This site on an acetyltransferase from Betaproteobacteria mixes exposed aromatic rings with acidic and basic side chains. A binder has to cover the nonpolar surface while making up for any water it strips from the charged groups nearby.

Target sequence: MSHQRHRNLLIVGARGFGREVLNYIQNDNPLFTVKGFLDQNVDALAGYDRDVGVVGDPFTYQPLENEAFIAALGDPRQRFKYTATLRDVHHVDFATVVHPRANVAAHSHMRHGCIIAPNVGISCDVEIGEFTHIQEYTVIGHDARIGNWCQINSHCTIAGGAQIGHFVTIHPNCVITANARIGDGVTVGAGSVVIGKIPEGVTILGNPARRFSFTPG

Starting minibinder, 63 residues with three helices: MDDDDGLPESKKWVKRLSRRSLETIARLWADNPARFSESPEQAREDVQFYEAARARLAELARR

Structure prediction before any mutation:
């Protein structure tokens, strides 16, 4: 049983994060061969020296049966939008990619469509929902639960027992304290320290993080 | 009864989305459909995307 199988991977999103994901795969993951990118801008890679290009539009691309997909879009709402046809019309396989230099402890689980970047640390008994991305040097404590469609950016600490909802964006260098509870659709500004329970849909910033709004009145 | 409802060709796929996806769009884009758009054209497309999803969801709720 020495048969090696490479899967053809399509990367949705050909921007900066897409190029990062390409490097994660081509340099460090022997299980995938990247076929190309899906982006509405056929010239999204112009000026960047890469051996693969934009091969289709994510809304009209016709998947082949043996293709797998990954969504390299940092904003969860745009990630949801640009994968929608592939998910709902074509029911494609959205793979989870865990970089070999990520440290994932036993009894932790990730659903499909996740990207776990290099040097991420995930402790035991962690649950991570679908289409959630965790960026470099973030550490996640035991028993934490992270929902679907989250973007956890670089250098965050998510302490043990923290519960993070769906469609949450945590900007770089944040601390989510033990057993904190973050509602769906929350945005946490860079460098924040989050304590306690945060209701859904708000933007918070600071240490301790407080609601922050640009809207008058 | 053709395409007189103002949906461009690039948005007709919205009608093929699942109810769960439509409900998610209706919730997430409601505050400001263009909030995370990177250009004026993307902003118009995101507004159209949101409005098409809302219309489809309302249509499904009637039958």

All structures and changes in binding here come from computation, not measurement.

## Design 1: W13→S

It seems from the prediction that the W13→S variant binds the target more strongly than the starting design. In helix 1, W13 rests against target F59, whereas serine only grazes target F59 and T85. Binder E9 and S10 now reach F59, and E9 also meets target T60, so the bulky indole may have been holding this helix away. The variant becomes the running best.

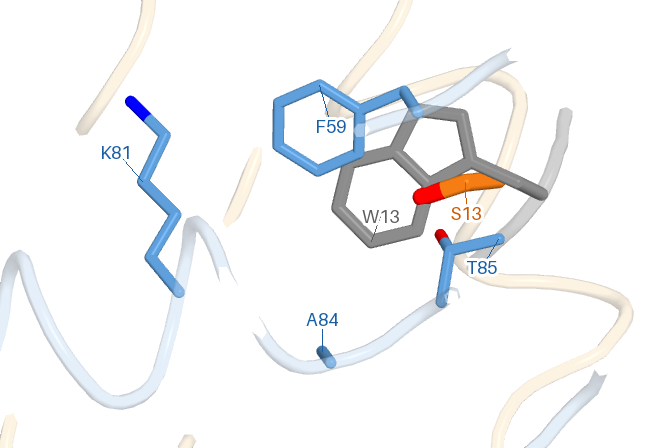
W13→S, with the old side chain in gray, the new one in orange, and target F59, K81, A84 and T85 in blue. Each close-up shows one of several predicted models, with close polar atoms joined by dashes; the text counts only contacts that most of the models share.

## Design 2: E9→Y and L17→V

Once E9→Y and L17→V are made, the binder is predicted to grip far more loosely than the running best does. E9 lies against target F59 and T60, and loop residue L17 against target A84 and D88. The variant has no reliable placement, so its contacts cannot say which substitution is responsible.

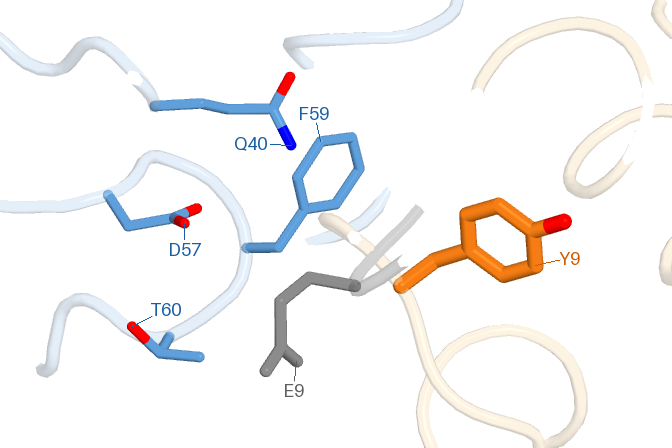
E9→Y beside target Q40, D57, F59 and T60.

## Design 3: L17→H and S21→M

The variant with L17→H and S21→M is expected to bind far less tightly than the running best. S21, in helix 2, touches target F80 and hydrogen-bonds to target R87 and D88. No dependable bound structure emerges, but methionine lacks the hydroxyl for those bonds, and histidine puts a polar ring where leucine had fitted.

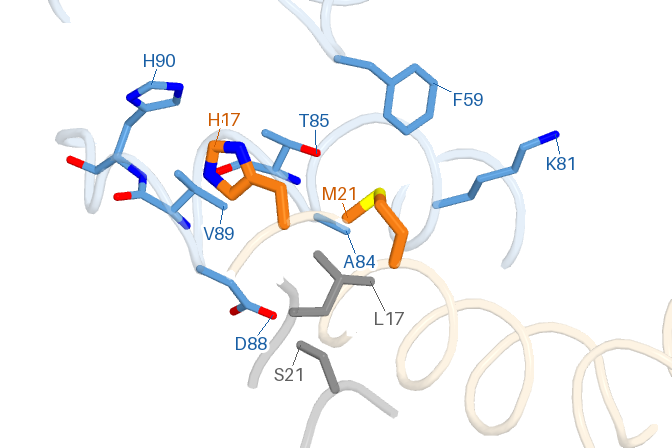
L17→H and S21→M overlaid on the earlier pose, near target A84, T85, D88 and V89.

## Design 4: E9→D

In the model, the E9→D variant seems to bind less strongly than the running best. The shorter acid keeps target T60 but loses F59, and its carboxylate sits near target D57. Lost ring contact and charge repulsion may both contribute.

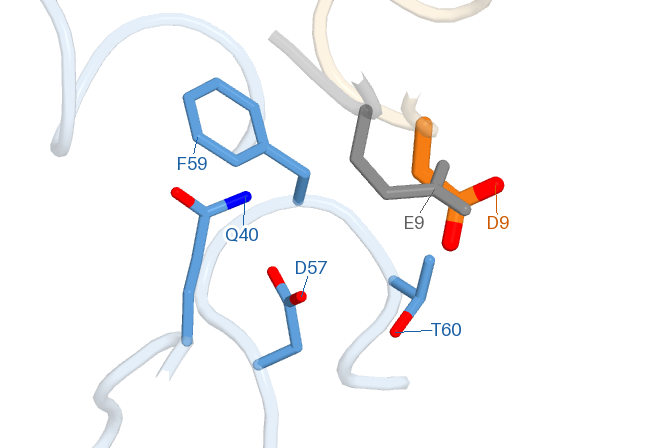
E9→D beside target D57, F59 and T60.

## Design 5: S10→P and S21→L

With S10→P and S21→L, the computed grip is far looser than that of the running best, and the binder's position is uncertain. Proline could disturb helix 1 where S10 meets target F59. Leucine, like methionine earlier, adds bulk at position 21 and removes the hydroxyl that bonds to target R87 and D88.

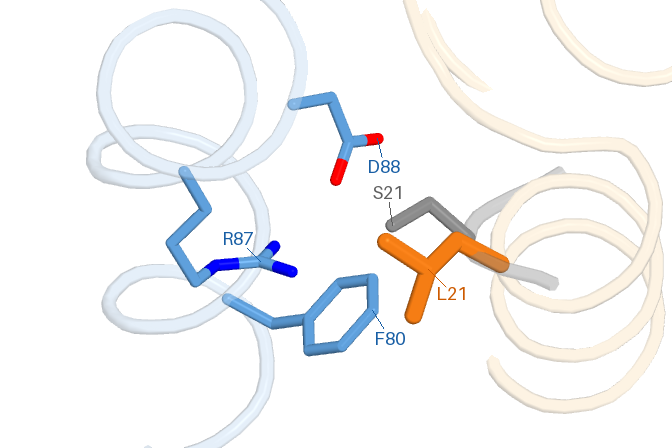
S21→L overlaid on the earlier pose, near target F80, R87 and D88.

## Design 6: I25→L

Taken alone, I25→L may well leave predicted binding about as tight as that of the running best. Either isomer covers target F80 from helix 2. Small shifts elsewhere appear to cancel: binder Q42 gains a hydrogen bond to target Y82, for example, while binder R35 loses one to target T203. I25 stays.

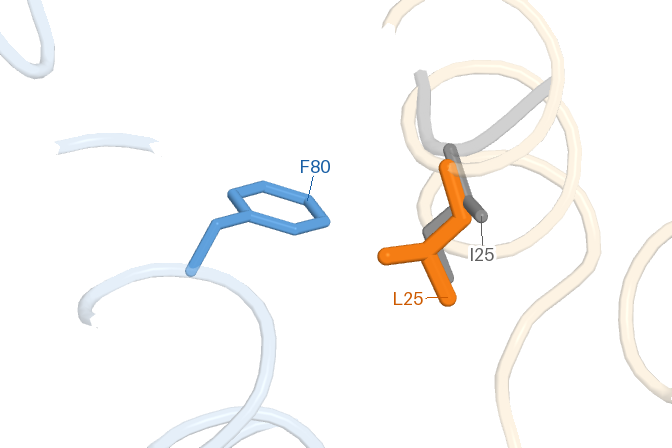
I25→L beside target F80.

## Design 7: I25→M and Q42→N

The variant with I25→M and Q42→N seems, by computation, to bind less strongly than the running best. Methionine still meets target F80. In helix 3, Q42 only brushes target Q78 and Y82, and the shorter asparagine makes no lasting contact. With new contacts forming elsewhere, these small differences do not clearly explain the decline.

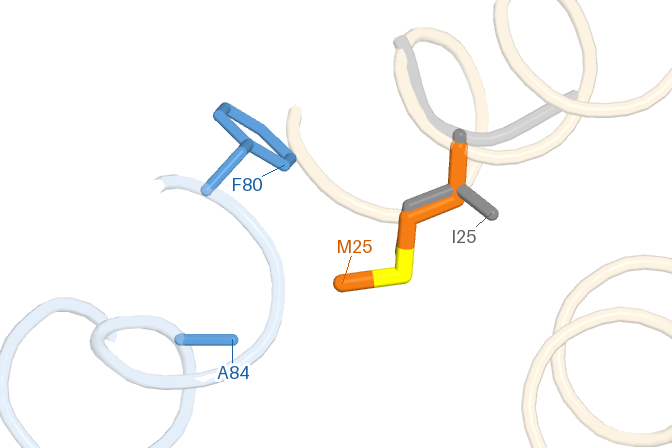
I25→M beside target F80 and A84.

## Design 8: L28→I and F36→D

Once L28→I and F36→D are made, the binder is expected to grip more tightly than the running best does. Isoleucine keeps leucine's contacts with target R77 and F167. In the loop after helix 2, F36 lies against target D75 and R77; aspartate adds a salt bridge to R77, though close to the like charge of D75. Binder R27 also gains a salt bridge to target D184. The new charge pairs may outweigh the repulsion, but neither substitution is tested alone. Both are carried forward.

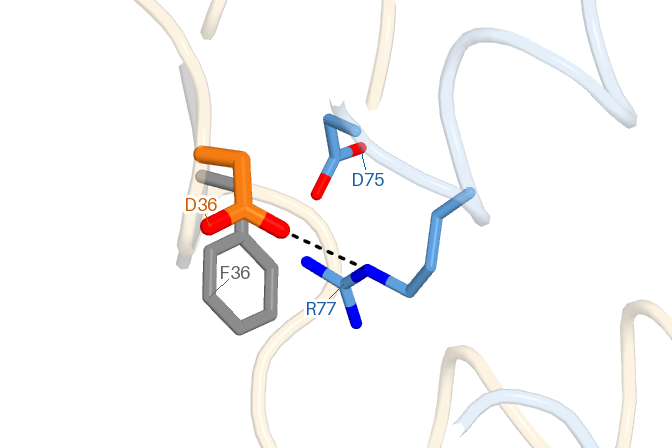
F36→D beside target D75 and R77.

## Design 9: R27→E and F49→N

Together, R27→E and F49→N leave predicted binding far weaker than that of the running best, with no trustworthy pose. R27 reaches from helix 2 to pair with target D184 and E200, which would probably repel glutamate. Asparagine also removes the helix 3 ring that lies along target K81.

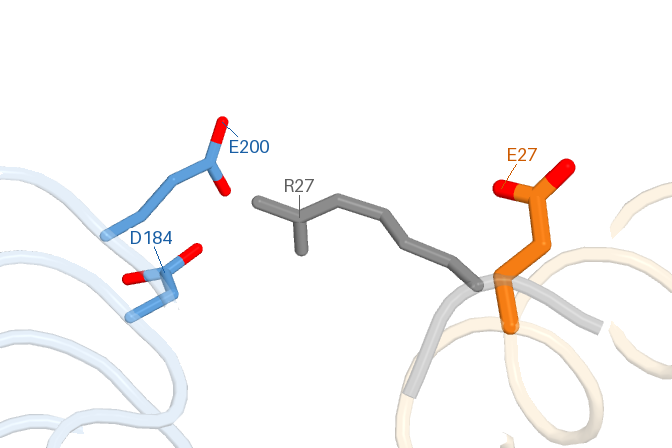
R27→E overlaid on the earlier pose, near target D184 and E200.

## Design 10: R16→I

It seems from the model that the R16→I variant binds less strongly than the running best. Both side chains touch target V89 from the end of helix 1, so the contacts offer no clear cause. A β-branched residue may suit this helix less well.

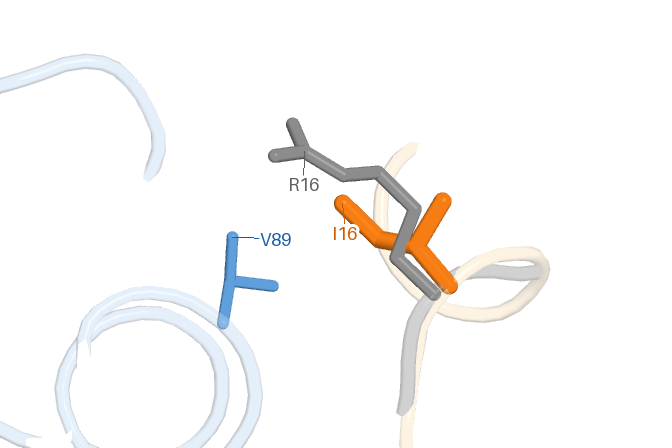
R16→I beside target V89.

## Design 11: S18→L and W29→Y

After S18→L and W29→Y, the binder is predicted to hold far more loosely than the running best does. Loop residue S18 hydrogen-bonds to target D88 through both backbone and side chain, while W29 in helix 2 spans target R77 and F80. The variant cannot be placed reliably; the missing hydroxyl and the smaller ring are both plausible causes.

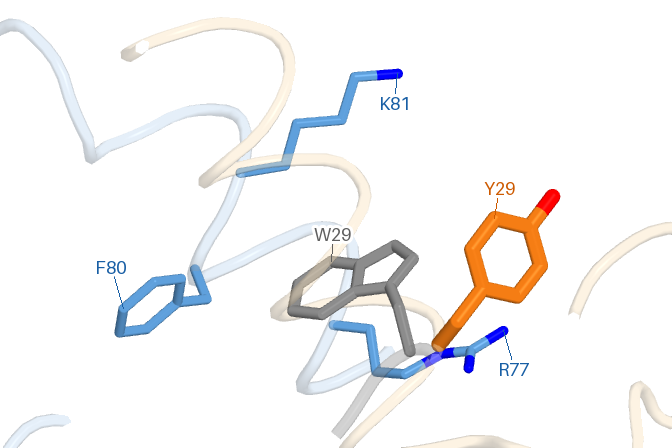
W29→Y overlaid on the earlier pose, near target R77, F80 and K81.

## Design 12: T24→F

Taken alone, the T24→F variant is expected to bind far less tightly than the running best. From helix 2, threonine touches both target F80 and F167, whereas phenylalanine keeps only F80. The space by these two rings probably cannot accommodate a third.

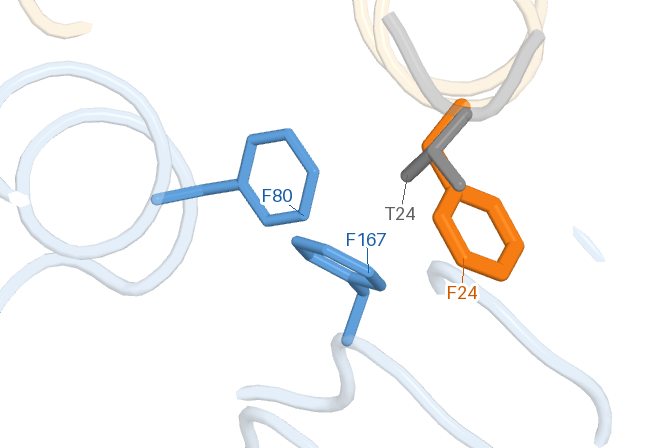
T24→F beside target F80 and F167.

## Design 13: R16→I and E38→Q

The variant with R16→I and E38→Q appears, as modelled, to bind less strongly than the running best. Isoleucine again meets target V89, and loop position 38 loses a glancing contact with target R15. Given its effect alone, R16→I could account for the result.

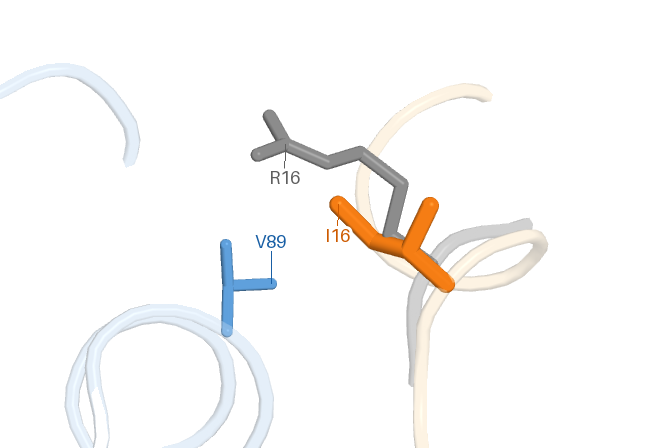
R16→I next to target V89.

## Design 14: R35→D and D46→L

Once R35→D and D46→L are made, the computed grip is far looser than that of the running best, and no clear pose remains. Loop residue R35 sits near target R77, so an acid there looks reasonable. However, leucine in helix 3 cannot replace D46's hydrogen bond to target Q78 or its salt bridge to target K81. That loss may dominate, though the effects are not separated.

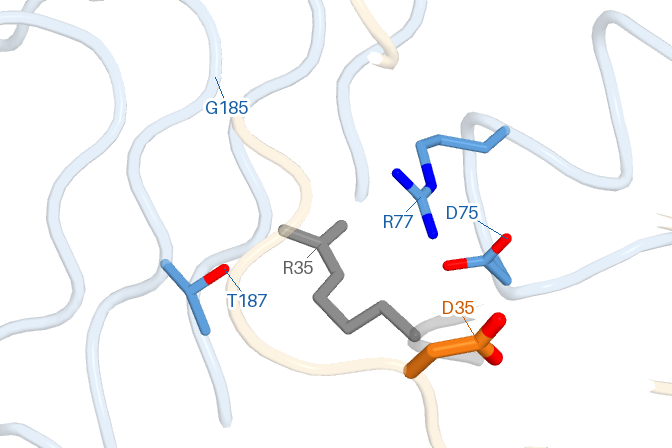
R35→D overlaid on the earlier pose, near target D75, R77, G185 and T187.

## Design 15: A34→E and D36→H

By prediction, the variant with A34→E and D36→H may well bind as tightly as the running best. A34 only skims target R77, and glutamate finds no steady partner. Histidine trades the R77 salt bridge for hydrogen bonds to target R77 and Q78, and removes an acid beside target D75. Binder R27 loses its salt bridges, perhaps offsetting any gain. Neither substitution is kept.

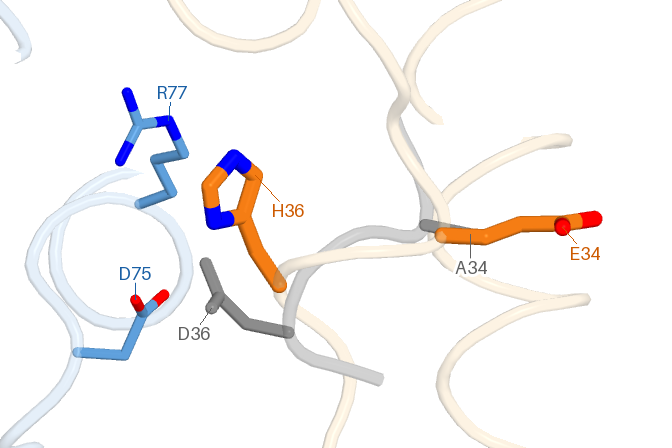
A34→E and D36→H beside target D75 and R77.

## Design 16: S18→D and W29→D

The variant with S18→D and W29→D seems, in the prediction, to bind far less strongly than the running best. D18 keeps the backbone bond to target D88 but replaces the bonding hydroxyl with a like charge. D29 loses tryptophan's contacts with target R77 and F80. Either change could be costly.

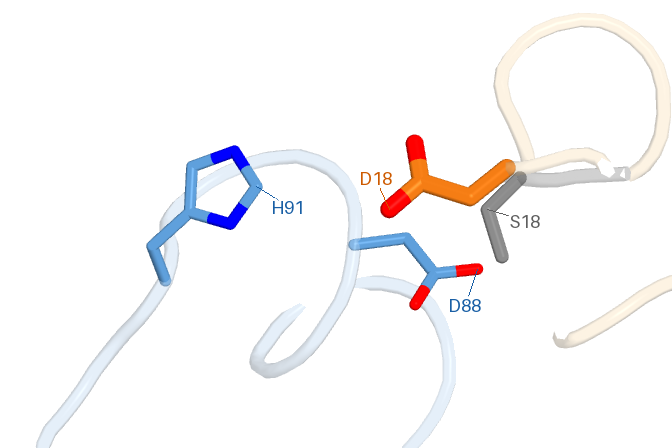
S18→D beside target D88 and H91.

## Design 17: T24→K and N32→H

With T24→K and N32→H in place, the binder is expected to grip far more loosely than the running best does. Histidine preserves the loop's backbone hydrogen bond with target R77. Lysine, like phenylalanine before it, loses target F167, and binder W29 slips off target F80. This suggests that position 24 tolerates little bulk.

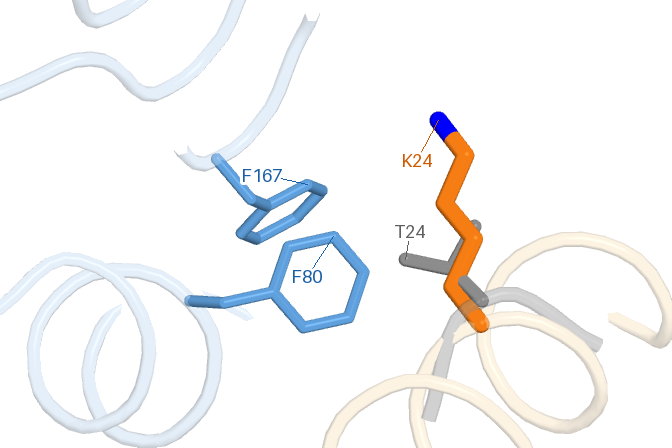
T24→K beside target F80 and F167.

## Design 18: N32→D and D36→S

Taken together, N32→D and D36→S give tighter predicted binding than the running best. D32 retains the backbone bond with target R77. Serine gives up the R77 salt bridge but hydrogen-bonds to target D75 and nestles against R77 and Q78. Binder I28 and R35 gain hydrogen bonds with target R77 and T187, respectively. Moving the acid along the loop may relieve repulsion from D75 while keeping negative charge near R77. Both substitutions are kept.

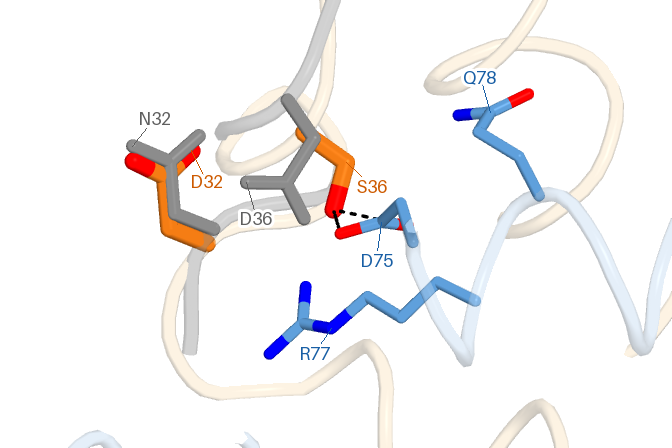
N32→D and D36→S beside target D75, R77 and Q78.

## What the target wants

Design 18 ranks highest, with predicted binding far stronger than that of the starting design. It carries W13→S, L28→I, N32→D and F36→S.

Final sequence: MDDDDGLPESKKSVKRLSRRSLETIARIWADDPARSSESPEQAREDVQFYEAARARLAELARR

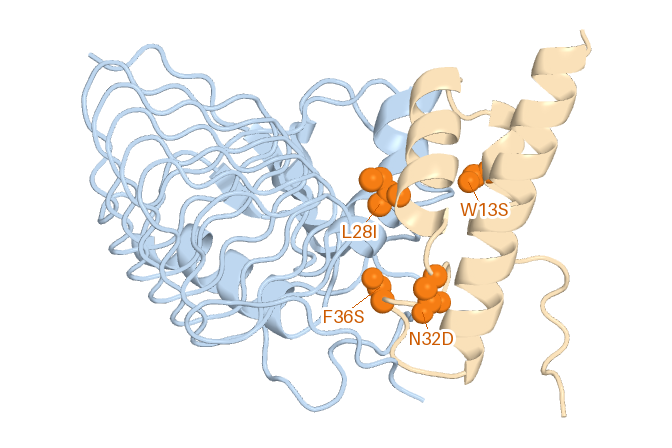
The final complex, with the target in pale blue, the binder in pale orange, and side chains that differ from the start as orange spheres.

The predictions favor a closely fitted helix 2 over target F80 and F167, with compact threonine at binder position 24, isoleucine or leucine at 25, an aliphatic residue at 28 and tryptophan at 29. Around this patch they favor matched polar partners: serines at 18 and 21 for target D88, arginine at 27 for target D184 and E200, and aspartate at 46 for target Q78 and K81. Many of these preferences rest on paired substitutions, so their individual weights are uncertain.

Near target F59, the favored binder has glutamate at 9 and a small residue at 13. Near target D75 and R77, it combines an acid at 32 with a small hydrogen-bond donor at 36. The predictions argue against bulk at 24, isoleucine at 16, removing the hydroxyls that face target D88, and placing acids directly beside the target's own.